# A helical minibinder against a Flavobacteriaceae DUF7793 protein

An aspartate projected from a helix of the target, a DUF7793 domain-containing protein from Flavobacteriaceae, placing a negative charge beside a hydrophobic patch. A 68-residue minibinder was modelled against this site.

Target sequence: MCRYFENDYSSYRLEGGILHVTYHNRIYIDLDAAIRIVDDRIALHEGRALPVLCDVRSVAGINKPARHYLAIEGSTLIRAVAFLVEPAVSEAMSQFYIRTSYPPIPTRSFKKKEEALKFLRPFVEGKDGLK

Starting binder: QIISFFKRFMSAFNNKYINKHQKRALLRILLRKAKRYYKKTDDSDSKEKKMAKKIMKFLEKALKKLDA

Co-folded model of the target and the binder:
């Protein structure tokens, strides 16, 4: 069963125990957008901690309040996060998240979706990875 | 309905895969949502408004305990 949801800023797809979040093309993320992005994401969690694939390659920009919100409040219910990035804005967004998460959750950035999914696979519910 | 929504997320507090800071973040989000629901609920719906206030009080108390 695949769950899908879309708002003005992002689309969400829960598939194989991984929540795929794809930011829409050329959006600019302010605090109100960040709040909506997180609110709609956690609704799909239904109380579960899930691994998340965040495709931020299409983001045009993000201000400081939004970056902080996504890194702090936006960390809730995330078991691990992989960012799909391109140069400039999307890479800066993921690096800010990594430095700001407190305490850190498993977080990495990738240019290739296959490698991001490989990173997230051990965090799918029912898996108990030794660290 | 606001009650079923909050019940679904209360089980997350026992989840071994989220840390104290992630739990705090969840409580802050839930409190904001409960406050917004309270303000949007018409005063003529006193049952729903009273329930929203109970949820707000519970979440505020939970946040204080978590930070203690």
């Amino acid at each position: 069963m695949c769950r899908y949801f879309e708002n003005d800023y992002s689309s969400y797809r829960l598939e194989g125990g991984i929540l795929h979040v794809t930011y829409h093309n050329r959006i600019y993320i302010d605090l109100d957008a960040a709040i909506r992005i997180v609110d709609d994401r956690i609704a799909l969690h239904e109380g579960r901690a899930l691994p998340v694939l965040c495709d931020v390659r299409s983001v045009a920009g993000i201000n400081k309040p939004a970056r902080h919100y996504l890194a702090i409040e936006g960390s809730t219910l995330i078991r691990a996060v992989a960012f799909l990035v391109e140069p400039a804005v999307s890479e800066a967004m993921s690096q800010f998240y990594i430095r700001t998460s407190y305490p850190p959750i498993p977080t990495r950035s990738f240019k290739k979706k296959e490698e991001a999914l490989k990173f997230l696979r051990p965090f799918v519910e029912g898996k108990d990875g030794l660290k | 309905q606001i009650i079923s929504f909050f019940k679904r997320f209360m089980s997350a507090f026992n989840n071994k895969y989220i840390n104290k800071h992630q739990k705090r973040a969840l409580l802050r989000i839930l409190l904001r949502k409960a406050k917004r629901y309270y303000k949007k609920t018409d005063d003529s719906d006193s049952k729903e408004k009273k329930m929203a206030k109970k949820i707000m009080k519970f979440l505020e108390k939970a946040l204080k305990k978590l930070d203690a």

The aspartate, target D39, formed salt bridges with R32 and K33 on the binder's second helix. Binder F9, I18, L26 and I29 covered the patch around target I42 and L77. All structures and binding effects here came from computation, not experiment.

Every mutation was in the binder, and each mutant was compared with the reference, meaning the best design up to that point.

## The second helix and the aspartate

The first mutant combined H21→N, R28→A and R32→K, and computed binding went down sharply. On the second helix, H21 had rested against target Y102 and P103, R28 had grazed target E73, and R32 had paired with target D39. The mutant could not be placed reliably. Lysine kept the charge but lacked arginine's broad hydrogen-bonding group, one possible cost among several.

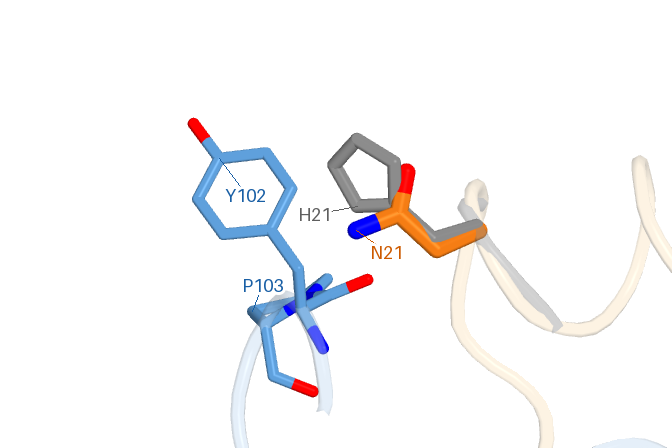
H21→N overlaid on the reference pose, with the old side chain gray, the new one orange, and target Y102 and P103 blue. Dashes in these pictures mark polar contacts in a single prediction; the description keeps to bonds found in a majority of the models.

With R8→D, A25→V and K33→R, computed binding also fell steeply, leaving no dependable pose. R8, on the first helix, had lain against target E46, while A25 had met target E73 and K33 had paired with target D39. An aspartate facing target E46 may have been repelled, although its effect was not isolated.

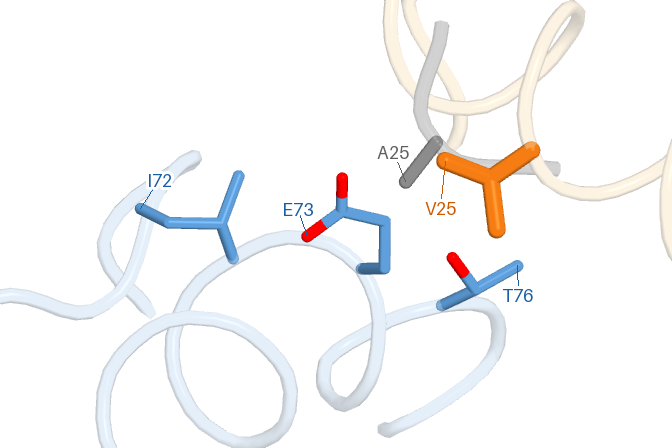
A25→V beside target I72, E73 and T76.

Pairing F9→L with A25→L sent computed binding far down. The ring of F9, on the first helix, had covered target I42, G47 and L77, and the small A25 had sat against target E73. Both positions stayed hydrophobic but changed shape, and without a trustworthy complex neither could be blamed.

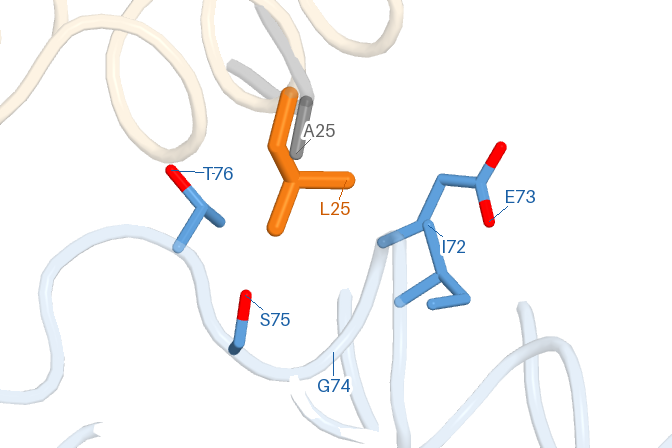
A25→L overlaid on the reference pose, near target E73, S75 and T76.

A12→L, R32→K and K33→R brought another large drop in computed binding, with no settled placement. A12, on the first helix, had fitted against target G47, where leucine may have been too bulky. The other mutations preserved the positive charges that had faced target D39 but altered their shape and reach.

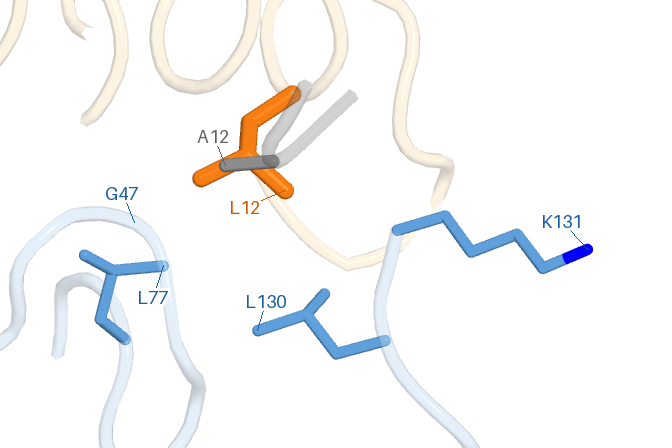
A12→L with target G47, L77, L130 and K131.

Computed binding went down heavily for I18→A with R32→I. In the binder's loop, I18 had touched target L77, and alanine offered less hydrophobic surface. Isoleucine could not reproduce the salt bridge from R32 to target D39. Either loss could have mattered, but the new pose was too uncertain to interpret.

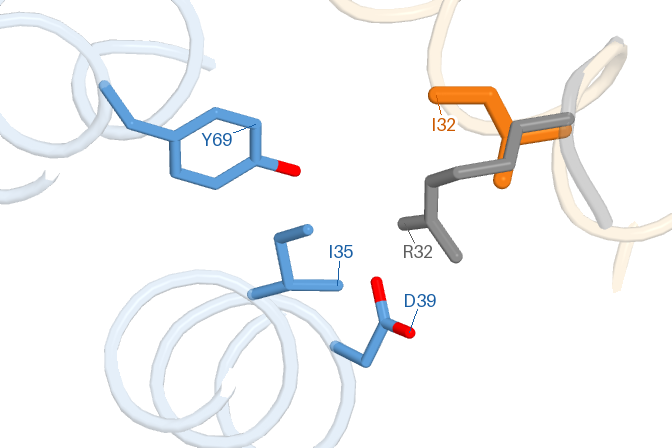
R32→I overlaid on the reference pose, with target I35, D39 and Y69.

## The first helix and its neighbours

With F9→S and K33→L, computed binding went up. Serine gave up the ring's packing against target I42, G47 and L77 and only brushed target E46 and G47. L33 exchanged a salt bridge for packing against target D39 and A43, the latter a natural partner for a nonpolar side chain.

The binder also shifted. F5 came against target A43 and E46, and A12 reached target L77. Meanwhile I18 left target L77, H21 eased away from target Y102, and Q22 lost its packing with target S75. The gain may have come from this new seating, which could not be assigned to either mutation alone. Both were carried forward in the new reference.

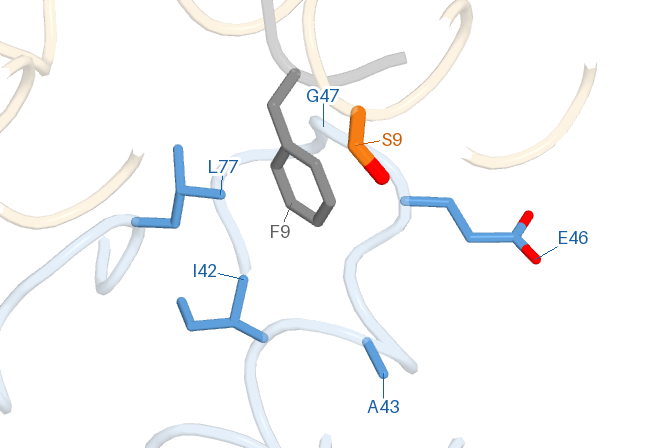
F9→S among target I42, A43, E46, G47 and L77.

F5→Y and R8→K lowered computed binding. Tyrosine still lay against target A43 and E46, and lysine kept the salt bridge to target E46. Elsewhere A12 lost its contact with target L77, perhaps reflecting a small displacement of the first helix. The contacts of the mutated residues themselves did not explain the decline.

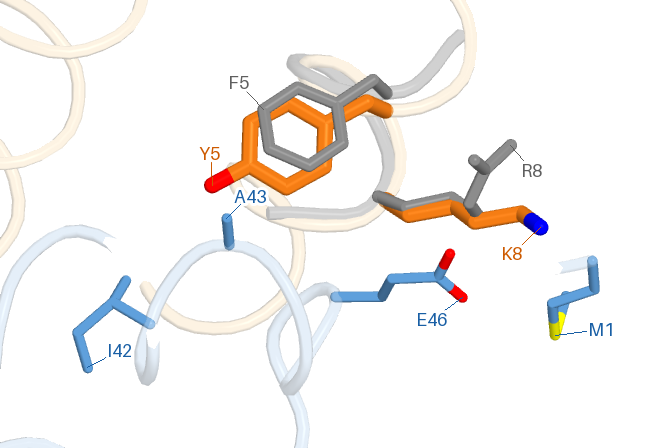
F5→Y and R8→K near target I42, A43 and E46.

Computed binding held about level after S4→R, H21→Q and D43→P. Binder positions 4, on the first helix, and 43, in a loop, had no lasting contact with the target before or after. Glutamine skimmed target Y102 as histidine had. These positions seemed peripheral, and the mutations were not kept.

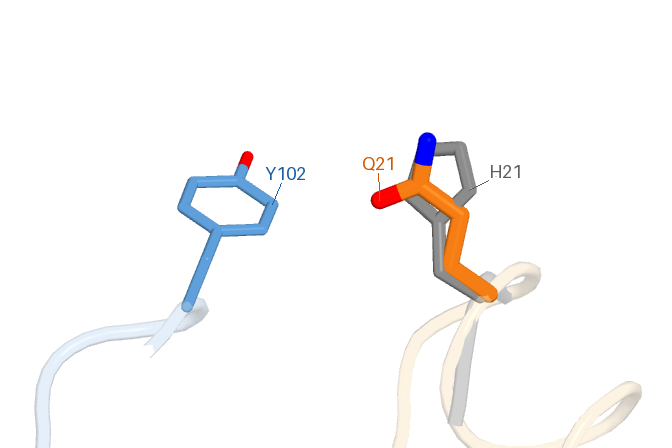
H21→Q beside target Y102.

The mutant carrying F5→V, K16→F and A25→M lost a great deal of computed binding and had no reliable pose. F5 had spanned target A43 and E46, which the shorter valine may have failed to do. The loop residue K16 had made no steady contact, and methionine added length at position 25, with unknown consequences.

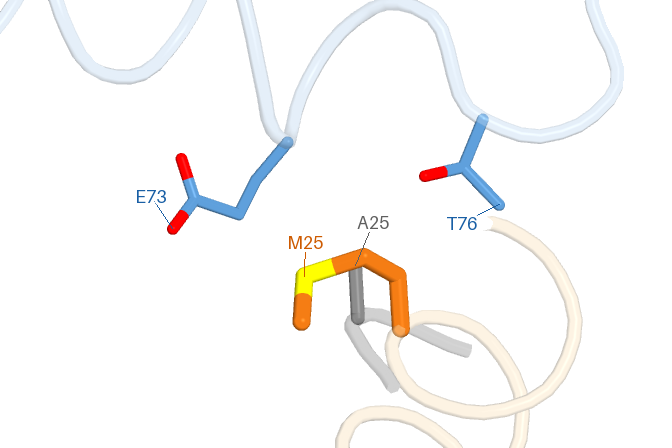
A25→M beside target E73 and T76.

F5→Y, L26→G and L33→Q drove computed binding far down, and the complex was left undefined. F5 had met target A43 and E46, L26 had lightly touched target I42, T76 and L77, and L33 had leaned on target D39 and A43. Glycine may have destabilized the second helix, while polar glutamine may have suited target A43 less well than leucine.

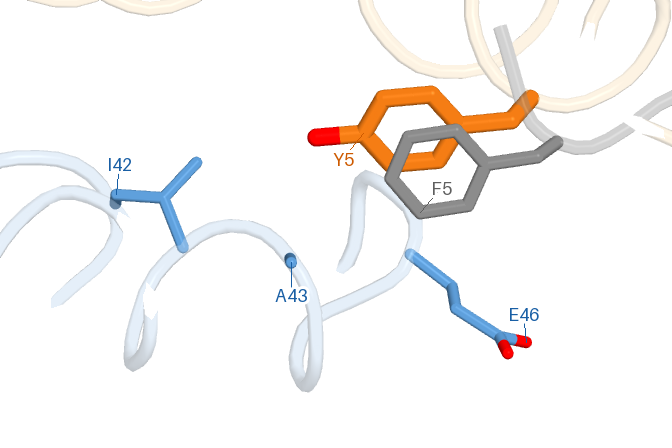
F5→Y with target I42, A43 and E46.

After S9→A and R32→Y, computed binding dropped steeply. S9 had only grazed target E46 and G47. R32 had done much more, lying along target I35, pairing with target D39 and hydrogen-bonding to target Y69. No credible pose emerged, but replacing that arginine with an uncharged ring seemed the likelier cause.

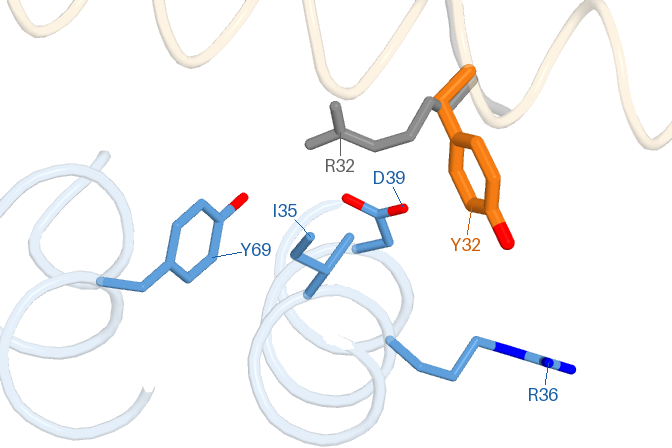
R32→Y overlaid on the reference pose, with target I35, R36, D39 and Y69.

## The hydrophobic patch and its rim

R8→K, N14→R and L30→Y together raised computed binding. K8 retained the salt bridge to target E46, and binder position 14 remained without a steady partner. On the second helix, Y30 reached target I42, whereas L30 had made no lasting contact. L26 also settled against target I42 and L77, although F5 lost target E46.

Better burial of the hydrophobic patch was a plausible explanation, but the tyrosine was never tested alone. All three mutations were carried forward, and this mutant became the reference.

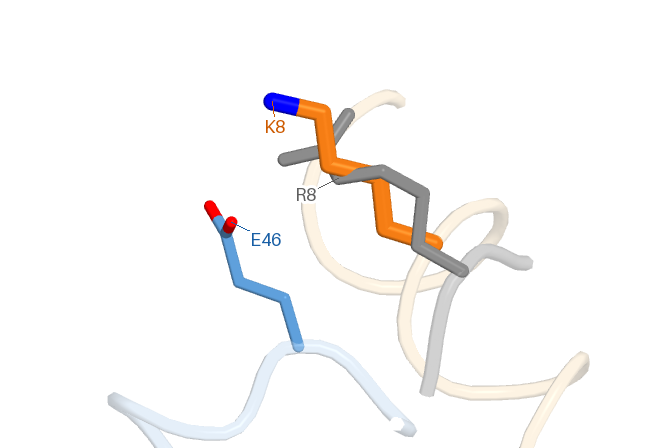
R8→K beside target E46.

F5→Y with N19→T left computed binding essentially unchanged. Y5 kept the contact with target A43, hydrogen-bonded to its backbone and also touched target E46, but K8 lost its salt bridge. Gain and loss may have cancelled. In the loop, position 19 merely traded a faint contact with target Y102 for one with target P103. The reference stood.

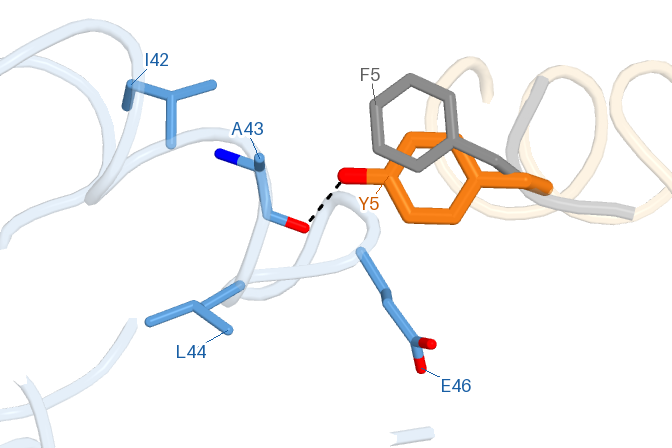
F5→Y among target I42, A43, L44 and E46.

Computed binding went far down with L26→Y, R32→I and R36→M, and the binder could not be positioned with confidence. L26 had nestled among target I42, T76 and L77, where tyrosine may not have fitted. Binder R36 had paired with target D40 despite lying against the like-charged target R36. Replacing both binder arginines removed the charges facing target D39 and D40.

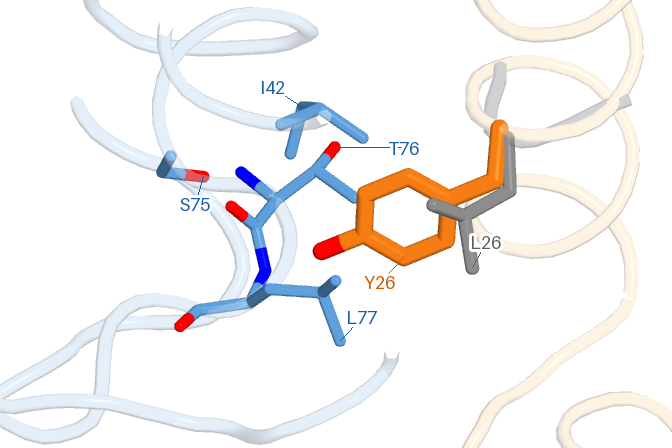
L26→Y overlaid on the reference pose, with target I42, T76 and L77.

K8→R and I29→L cut computed binding severely, leaving no interpretable complex. K8 had paired with target E46, as arginine had in the previous reference. Suspicion therefore fell more on position 29, where isoleucine had pressed against target D39 and I42. Leucine's different branching may have spoiled that fit.

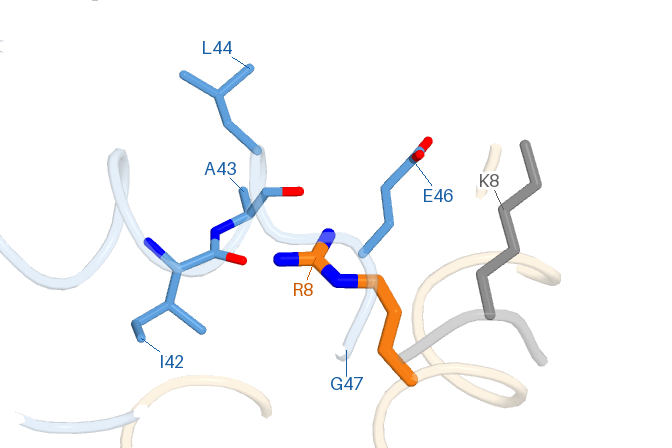
K8→R overlaid on the reference pose, near target A43, E46 and G47.

For A25→I with M56→I, computed binding stayed about the same. I25 turned light contacts with target E73 and T76 into closer packing, and H21 regained target Y102, but L26 lost target I42. Position 56, on the third helix, had no steady contact either way. A larger residue could thus fit at position 25, though neither mutation was kept.

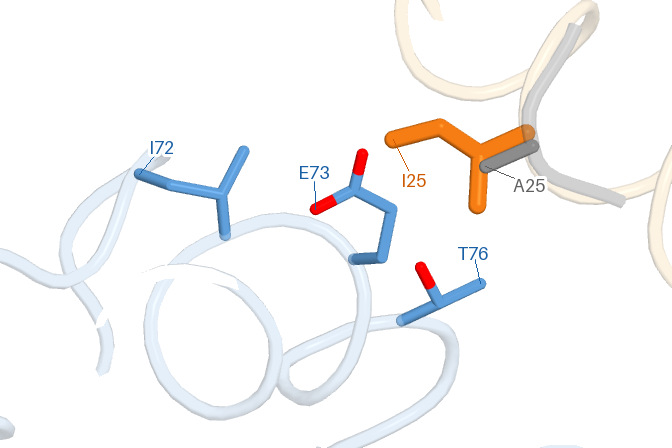
A25→I beside target I72, E73 and T76.

## Along the target helix

F5→L, S11→A and R32→F produced a large fall in computed binding. F5 had rested on target A43, and S11 had only skirted target E46 and G47. Phenylalanine could supply neither the salt bridge from R32 to target D39 nor its hydrogen bond to target Y69. That loss probably contributed, although no reliable pose was available to inspect.

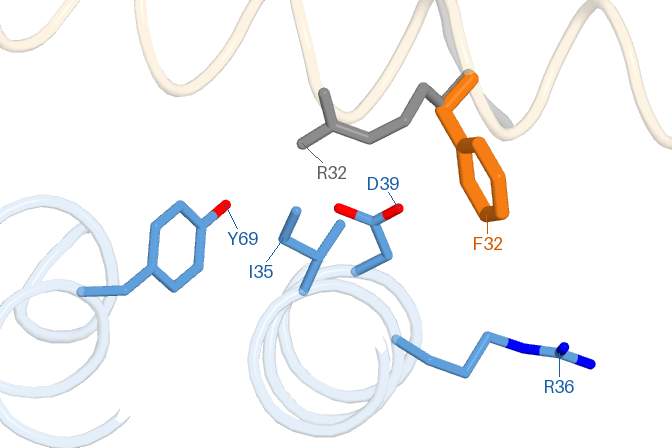
R32→F overlaid on the reference pose, with target I35, R36, D39 and Y69.

With I29→M, L33→F and R36→I, computed binding went down sharply and the placement became uncertain. I29 and L33 had flanked target D39, reaching target I42 and A43 respectively, while binder R36 had paired with target D40. Longer or bulkier side chains may have disrupted the packing, and isoleucine could not form the salt bridge.

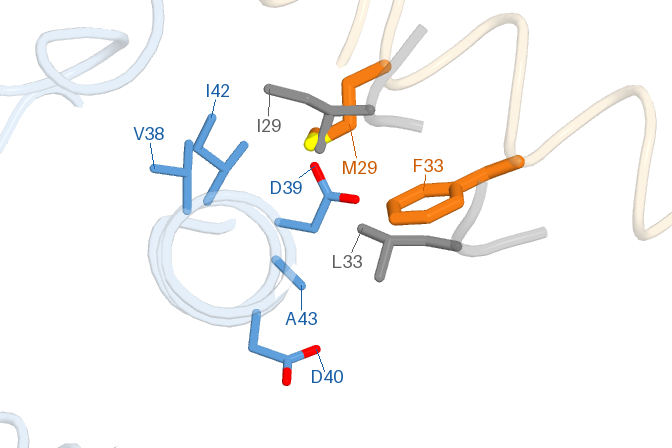
I29→M and L33→F with target D39, D40, I42 and A43.

## The interface as a whole

The best design carried R8→K, F9→S, N14→R, L30→Y and K33→L. Its computed binding was far above that of the starting binder, and its interface was predicted with confidence.

Final binder: QIISFFKKSMSAFRNKYINKHQKRALLRIYLRLAKRYYKKTDDSDSKEKKMAKKIMKFLEKALKKLDA

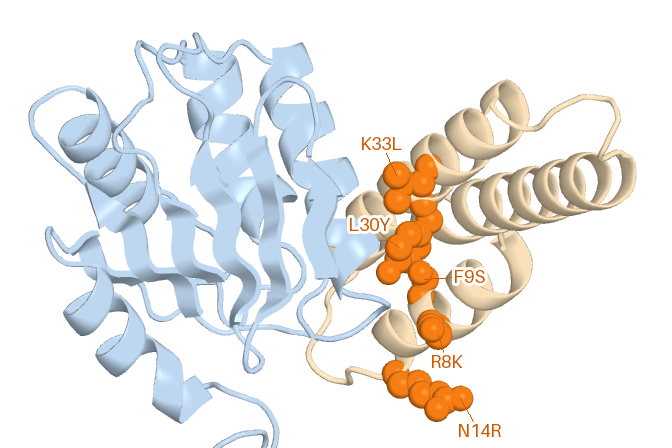
The whole final complex, with the target pale blue, the binder pale orange, and side chains that differ from the start as orange spheres.

The predictions favored a hydrophobic centre on the binder's second helix. L26, I29 and Y30 gathered around target I42, with L26 also reaching target T76 and L77, and L33 covered target D39 and A43. The first helix added an aromatic ring at position 5 against target A43 and a small A12 against target G47 and L77. At the edge, Q22 met target P103.

Around that centre, the predictions favored positive side chains facing the target's acids: K8 for target E46, binder R36 for target D40, and especially R32 for target D39, with its further contacts to target I35 and Y69. Every mutant that replaced R32, even with lysine, lost much of its computed binding.

Because mutations always came in groups, the warnings remained inferences. The predictions argued against replacing R32, putting glycine or tyrosine at position 26, reshaping I29, exchanging L33 for glutamine or phenylalanine, enlarging A12, or removing the ring at position 5.